An aspartate lying in a mostly nonpolar stretch of helix marked the site that this nanobody was modelled against. The target was a HEPN domain-containing protein from Saganbacteria, possibly a single domain of a longer chain. Every structure and every effect on binding described here came from computer prediction, and none was measured.

Target sequence: MNENDVKEWLMLATHDLDTAKLLIKEKGHADIIIYHLHQAIEKMLKALLIKADKPIEKTHFLDKLLTLALANYPSLSEISDLILAINLYLPKLRYPSGDKISFDEAVTTFDHFQTIEKVIRKLV

Starting nanobody: EVQLQASGGGLVQAGGSLRLSCAASRSIRDMPIMGWYRQAPGKQRELVASILPDGALIYPDSVKGRFAISRDNAENTVYLQMNSLKPEDTAVYYCNTIDKKYRKFWGQGTQVTVSS

Co-folded model of the target and the binder:
């Protein structure tokens, strides 16, 4: 386990979280708010994998990272549905889809993120 | 809004099988994530199985190889086939879904009791 690597991934996750908070305050674009929340969760899950002495997967898919993390952190089960829900946004965050993401969805996603963050921070 | 009704629980001997059903009040084609969770007394609710939009399946190690989730869009029903049951599988089992607007809906639980 490399404690400095864990701290660095958590710091990068915080940068994404702070960006999402600023965009919510300024009523920014919902897809970009959710993009940063998704990035924050990705980085926090990678921090858990490093803490468990597991290799880092080069992936943006939260379901894959969650599956790997559940092996060492079974309490993640309690927020798995929230992580999976945020993962469903991934195609809309990276590719044109024609679907609009509302600001209310971004706020809901932020509330889900806060619950996820609380669980993960207890494990790091 | 969707209503979910879980059924099929009961008492079963260790090594036995049960099939749980979760009937939805509307088309599950609009429910990209369907899942089963369980909660034993004094424990946190835990994931048992999820089925994703691309057909990928998620199982924690505790049930992998013994449990199988499936969906039947024509019947608006999600199933959990539970084989090789163990006393530690004793819990209230809940189904849930996440709709296209990312709202969560939970069914009522069904009790599964596995006797040794």
């Amino acid at each position: 386990m490399n404690e400095n690597d864990v701290k660095e991934w958590l710091m990068l996750a915080t940068h994404d979280l702070d960006t999402a908070k600023l965009l919510i305050k300024e009523k920014g674009h919902a897809d970009i708010i959710i993009y940063h929340l998704h990035q924050a969760i990705e980085k926090m899950l990678k921090a858990l994998l490093i803490k468990a002495d597991k290799p880092i997967e080069k992936t943006h898919f939260l379901d894959k990272l969650l599956t790997l993390a559940l092996a060492n952190y079974p309490s993640l089960s309690e927020i798995s549905d929230l992580i999976l829900a945020i993962n469903l946004y991934l195609p809309k965050l990276r590719y044109p889809s024609g679907d609009k993401i509302s600001f209310d969805e971004a706020v809901t996603t932020f509330d889900h993120f806060q619950t996820i963050e609380k669980v993960i921070r207890k494990l790091v | 809004e969707v209503q979910l009704q879980a059924s099929g629980g009961g008492l079963v001997q260790a090594g036995g099988s049960l099939r749980l059903s979760c009937a939805a009040s509307r088309s599950i084609r609009d429910m990209p994530i369907m899942g089963w969770y369980r909660q034993a007394p004094g424990k946190q609710r835990e994931l048992v199985a999820s089925i994703l939009p691309d057909g990928a399946l998620i199982y924690p190690d505790s049930v992998k190889g013994r449990f199988a989730i499936s969906r039947d869009n024509a019947e608006n029903t999600v199933y959990l086939q539970m084989n090789s049951l163990k006393p530690e599988d004793t819990a209230v089992y809940y189904c849930n879904t996440i709709d296209k607007k990312y709202r969560k809906f939970w069914g009522q639980g069904t009790q599964v009791t596995v006797s040794s």

Residues are numbered sequentially along each chain, not by an antibody scheme. The aspartate was the target's D81. In the starting model it formed a salt bridge with the binder's K104 and was also contacted by binder residues Y37 and I98. Nearby, CDR1 and CDR2 covered the target's L84 and L88, while Y102 in CDR3 reached the target's L88 and Y89. Each trial was made on the current lead, initially this design, and compared with it.

After L52T in CDR2, the predicted affinity was higher. The leucine had rested against the target's D63 and L84, whereas the smaller threonine only grazed L84. Elsewhere, the binder's Y102 left target L88 for I86 and T108 and formed a hydrogen bond to T109. The benefit may have come from that rearrangement, or from taking a greasy side chain away from a carboxylate. L52T entered the lead.

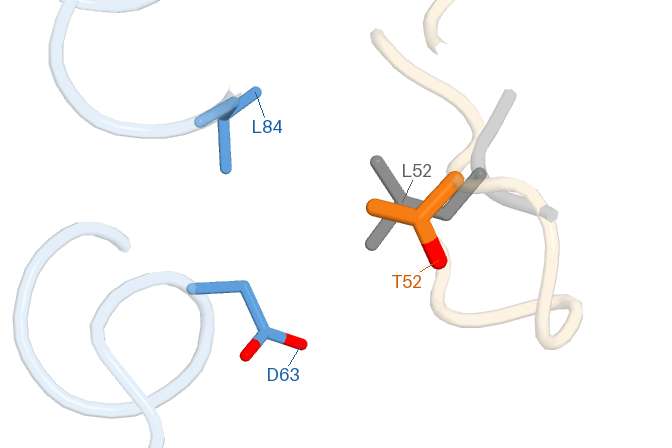
L52T beside target D63 and L84, with the old side chain in gray, the new one in orange and target residues in blue. Here and below, any dashes link polar atoms that lie close in one sampled model; only those that persist from model to model count as bonds in the text.

Introducing K104N in CDR3 was predicted to lower binding sharply. The lysine had paired its charge with the target's D81 and also lain against L82. Asparagine is shorter and neutral, so it could not supply that salt bridge, a likely reason for the drop. The variant could not be placed reliably on the target, and the lysine stayed.

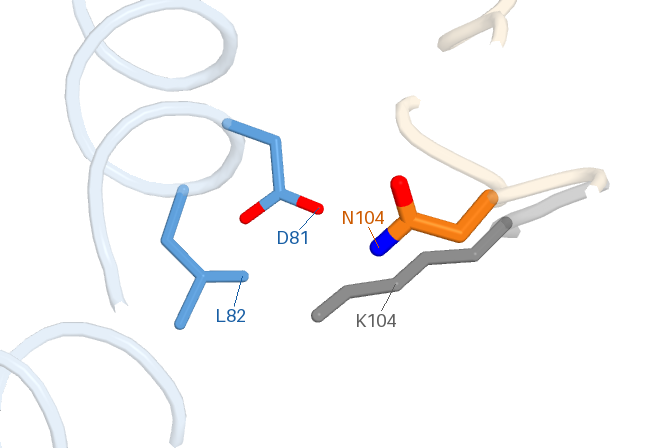
K104N near target D81 and L82, with the variant laid onto the earlier design's pose.

The I98L variant, also in CDR3, gained affinity in the model. Isoleucine had touched the target's D81 and A85, and leucine touched D81 and L82. The binder's I33 now reached D81 too, and its K104 added a hydrogen bond to the backbone of target E78. Moving the side-chain branch outward by one carbon seemed to let the loop fit more closely around the aspartate. The swap was carried forward.

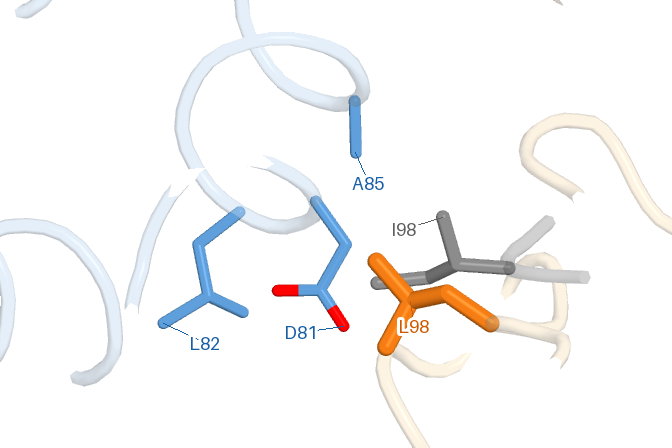
I98L with target D81, L82 and A85.

The I33L/L98A variant showed greatly reduced predicted binding. In CDR1, leucine at 33 kept the target's L84 and L88 but gave up D81 and A85, and alanine at 98 lost D81 and L82. The binder settled in a different position, without the hydrogen bond from its N96 to target D81. Both swaps removed cover from the aspartate, so this trial could not apportion the blame. Neither was kept.

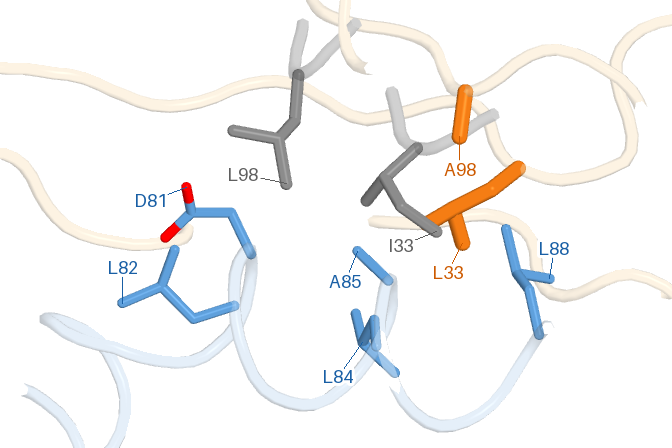
I33L/L98A with target D81, L82, L84, A85 and L88.

Scored against the target, L98M/Y102P gave a large predicted loss in affinity. Methionine at 98 still met the target's D81 but traded L82 for A85. The tyrosine at 102 had spanned target A85, I86, T108 and H112 and hydrogen-bonded to T109, and of these proline retained only T108. Losing the broad ring was a plausible cause, though the methionine may have contributed. The pair was dropped.

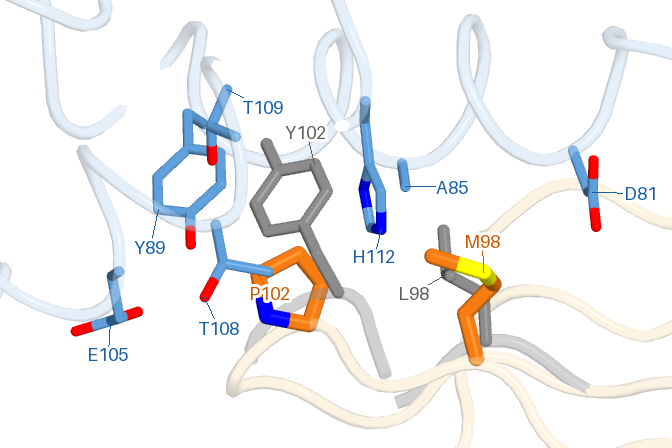
L98M/Y102P near target D81, A85, T108, T109 and H112, with the old binder laid onto the new pose.

When P53Y/N96Y was compared with the current lead, its predicted binding was judged equivalent. Tyrosine at 53 in CDR2 lay against the target's L88, as proline had. Tyrosine at 96 in CDR3 lost the asparagine's hydrogen bond to target D81 and hardly reached that residue. Either the bond mattered little or new CDR2 contacts with target D63, L66 and L84 made up for it. The lead did not change.

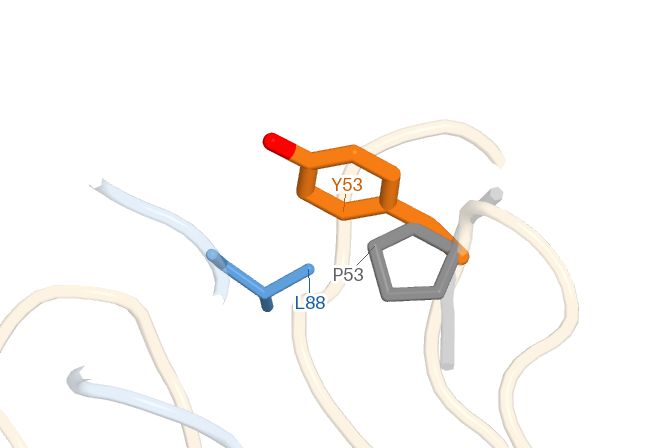
P53Y beside target L88.

After Y102F, the computed affinity was about the same. Without the hydroxyl, the hydrogen bond to the target's T109 was gone, as was the contact with T108. The ring still sat against target A85, I86 and H112 and added L82, which suggested that aromatic packing mattered more here than the polar tip. The lead kept its tyrosine.

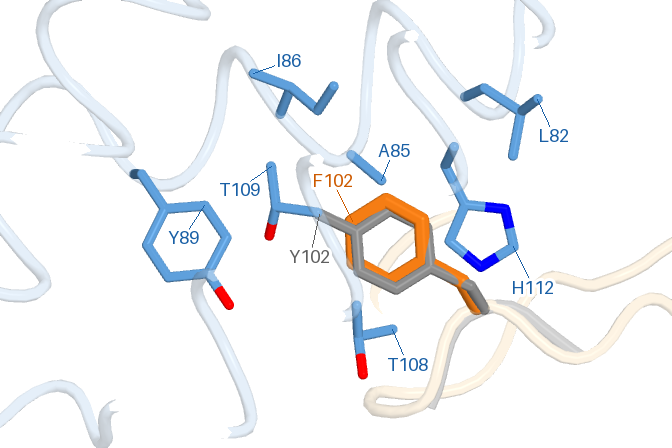
Y102F with target L82, A85, I86, T108, T109 and H112.

Introducing I33L alone lowered predicted binding. Leucine held on to the target's D81 and L84 but lost A85 and L88, and the binder's P32 and P53 also came away from L88. Isoleucine branches right next to the backbone, and that shape apparently suited this face of the helix better than leucine's. The swap was set aside.

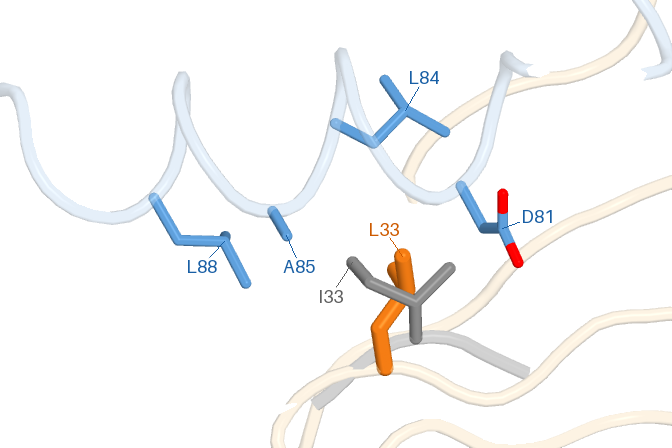
I33L with target D81, L84, A85 and L88.

The I33M/I58L variant lost affinity in the prediction. Unbranched methionine at 33 missed the target's A85 and L88, and the binder's P32 and P53 again lost L88. In CDR2, leucine at 58 kept target L84 and exchanged D63 for L66. The resemblance to I33L pointed toward position 33, without clearing the other swap. Both isoleucines remained.

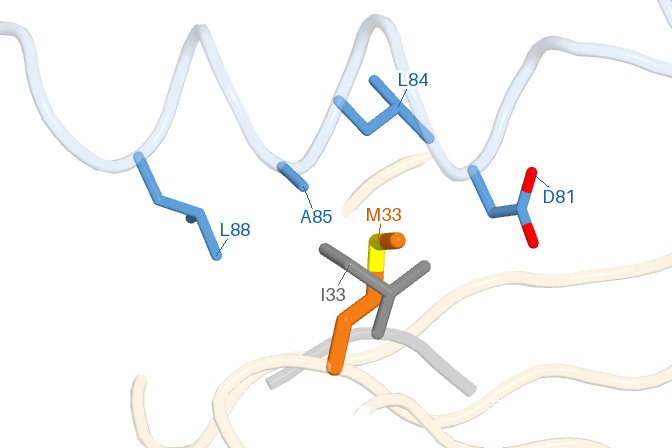
I33M with target D81, L84, A85 and L88.

The Y102Q variant showed much weaker modelled binding. Glutamine made hydrogen bonds to the target's Y89 and T109 and still touched H112, but it lost A85, I86 and T108. The binder's K104 also lost contacts with target D81 and the E78 backbone. Set beside the phenylalanine result, this implied that hydrogen bonds could not replace a ring at this position. It was not adopted.

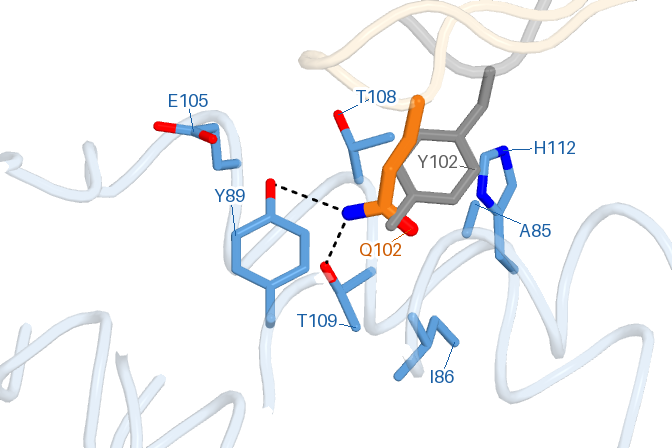
Y102Q with target A85, I86, Y89, T108, T109 and H112.

Scoring P32W in CDR1 against the target gave a predicted gain in affinity. Proline had touched only the target's L88, while tryptophan spread across A85, L88 and Y89. Its large, flat indole probably buried more of this nonpolar patch, outweighing the contact lost between binder Y102 and target I86. W32 joined the lead.

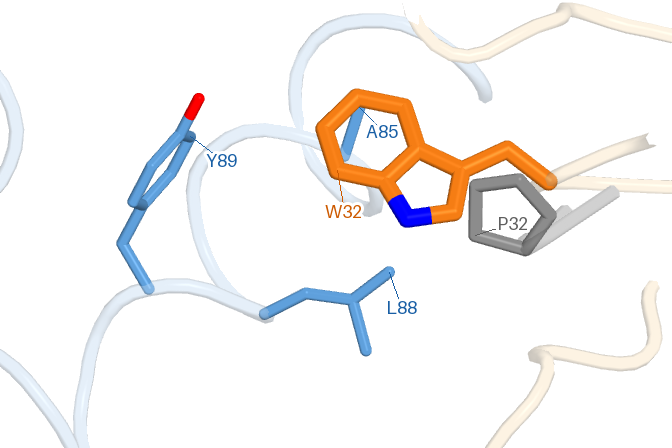
P32W with target A85, L88 and Y89.

Against this new lead, M34L in CDR1 was judged equivalent in predicted binding. Neither methionine nor leucine made a lasting contact with the target, so a conservative swap here had little to act on. The methionine was retained.

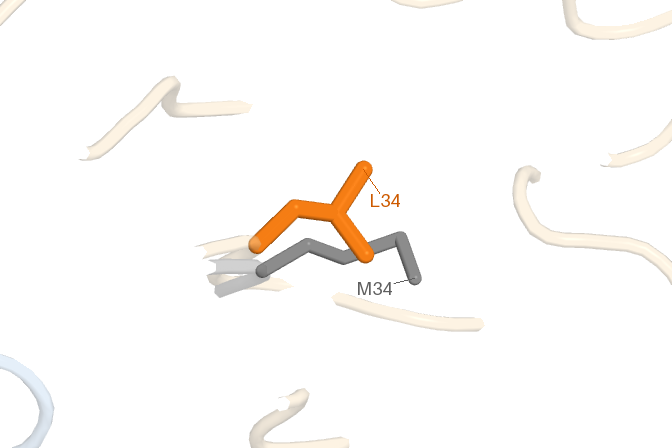
M34L, with no target residue close enough to be drawn.

After I58V in CDR2, the modelled affinity was essentially unchanged. Valine preserved the isoleucine's contact with the target's L84 and also touched D63, so the extra carbon appeared dispensable. The lead stayed as it was.

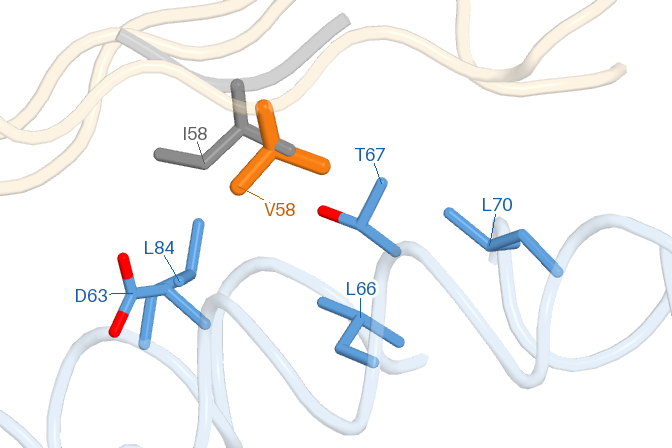
I58V with target D63, L66, T67, L70 and L84.

Introducing I33V/P53I raised predicted binding. Valine at 33 kept the target's D81, L84 and A85 and let go of L88. Isoleucine at 53 took over the proline's contact with L88, and the binder's D54 now met it too, while binder T52 settled against target L84. CDR2 may have covered the two leucines more fully, although this trial did not separate the swaps. Both went into the lead.

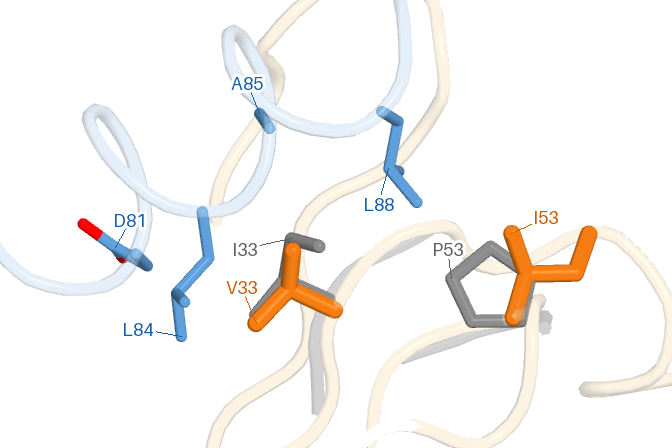
I33V/P53I with target D81, L84, A85 and L88.

The Y59N variant kept its computed affinity. This CDR2 position only brushed the target's T67 with either side chain, which probably explained why removing a whole ring made so little difference. The swap was not taken up.

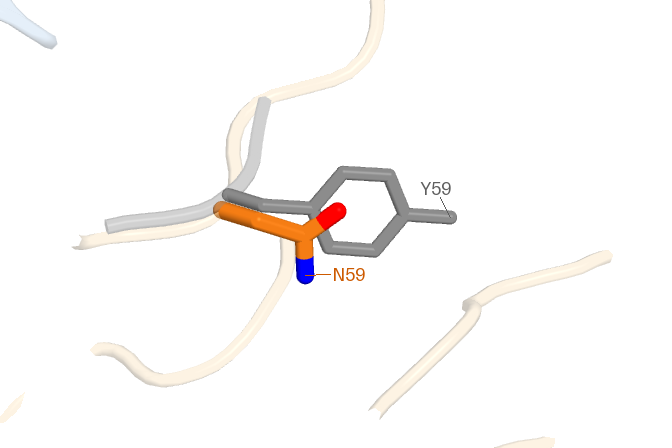
Y59N, with no target residue close enough to be drawn.

The A56L variant, also in CDR2, showed much the same predicted binding. Leucine reached the target's D63, which alanine had scarcely touched, but binder I58 lost D63 and binder T52 lost target L84. A nonpolar contact with a carboxylate presumably offered little net benefit. The alanine stayed.

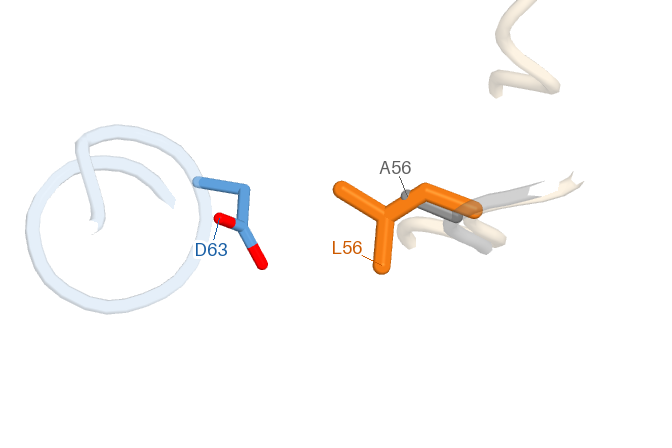
A56L beside target D63.

Scored against the target, V33M/Y59H gave a predicted loss in affinity. Methionine at 33 kept only the target's D81, losing L84 and A85, and the hydrogen bond from binder N96 to D81 disappeared. Histidine at 59 remained on the fringe, near target T67. Since that position had tolerated asparagine, the methionine was the likelier cause. Neither swap was carried forward.

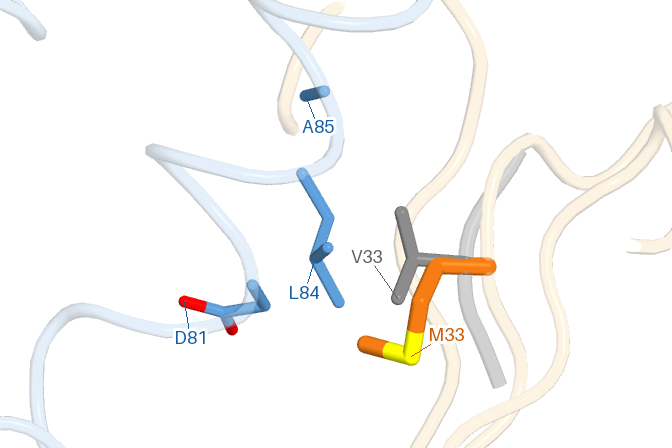
V33M with target D81, L84 and A85.

V33I was compared with the current lead, and its predicted binding was judged about equal. The restored isoleucine touched the same target residues as valine: D81, L84 and A85. Either β-branched side chain therefore seemed to serve, which suggested that the earlier gain from I33V/P53I came mainly from P53I. Valine remained in the lead.

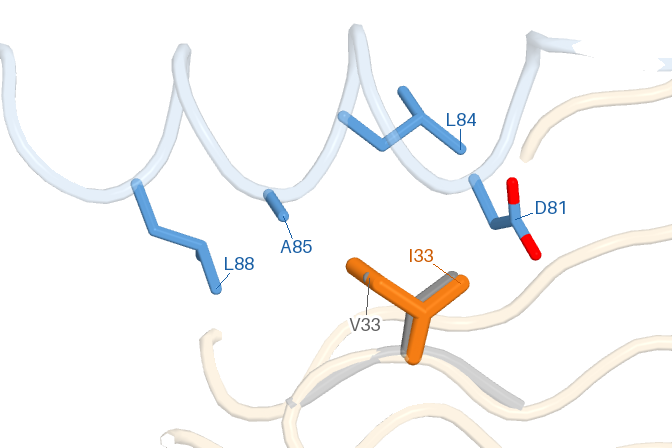
V33I with target D81, L84, A85 and L88.

After S50G/L98A, the predicted affinity was far lower. Glycine at 50 in CDR2 lost the serine's marginal contact with the target's L84, and alanine at 98 no longer reached D81. The binder moved, and its W32 left target L88 and Y89 for L82 and H112. Both trials containing L98A displaced the binder, hinting that the leucine helped to seat it, but that swap was never tested alone. The pair was discarded.

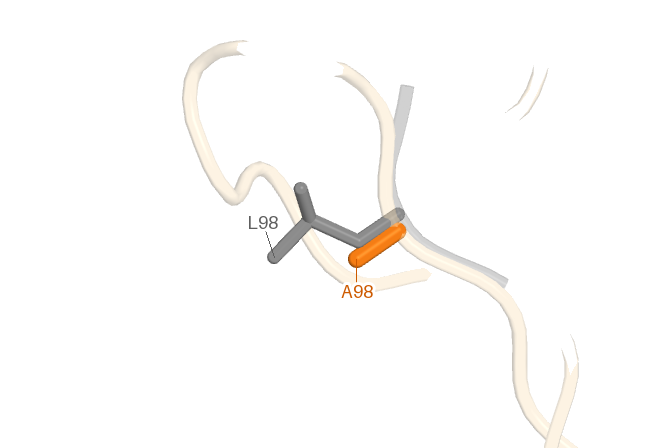
L98A, with the old binder laid onto the new pose and no target residue close enough to be drawn.

The best design overall carried P32W/I33V/L52T/P53I/I98L. It was predicted to bind far better than the starting nanobody, and its interface was modelled with confidence.

Final nanobody: EVQLQASGGGLVQAGGSLRLSCAASRSIRDMWVMGWYRQAPGKQRELVASITIDGALIYPDSVKGRFAISRDNAENTVYLQMNSLKPEDTAVYYCNTLDKKYRKFWGQGTQVTVSS

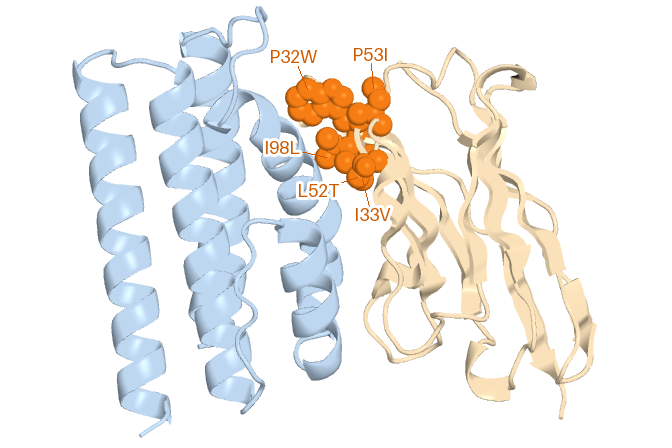
The whole final complex, with the target in pale blue, the binder in pale orange and the side chains that differ from the start as orange spheres.

The predictions favored a binder that met the target's D81 with a positive charge and covered the surrounding helix with well-fitted nonpolar side chains. On the binder, that meant lysine at 104 for the salt bridge, leucine at 98 beside D81, and valine or isoleucine at 33 across target D81, L84 and A85. They also favored tryptophan at 32 over target A85, L88 and Y89, probably isoleucine at 53 against L88, and threonine over leucine at 52. Binder position 102 called for an aromatic ring against target A85, I86 and H112, with the hydroxyl optional.

Binder positions 34, 56, 58 and 59 tolerated single swaps with no predicted gain. The changes to avoid, by these predictions, were asparagine at 104, a nonaromatic residue at 102 and leucine at 33. Methionine at 33 and alanine at 98 also looked unfavorable, though each was seen only alongside another swap.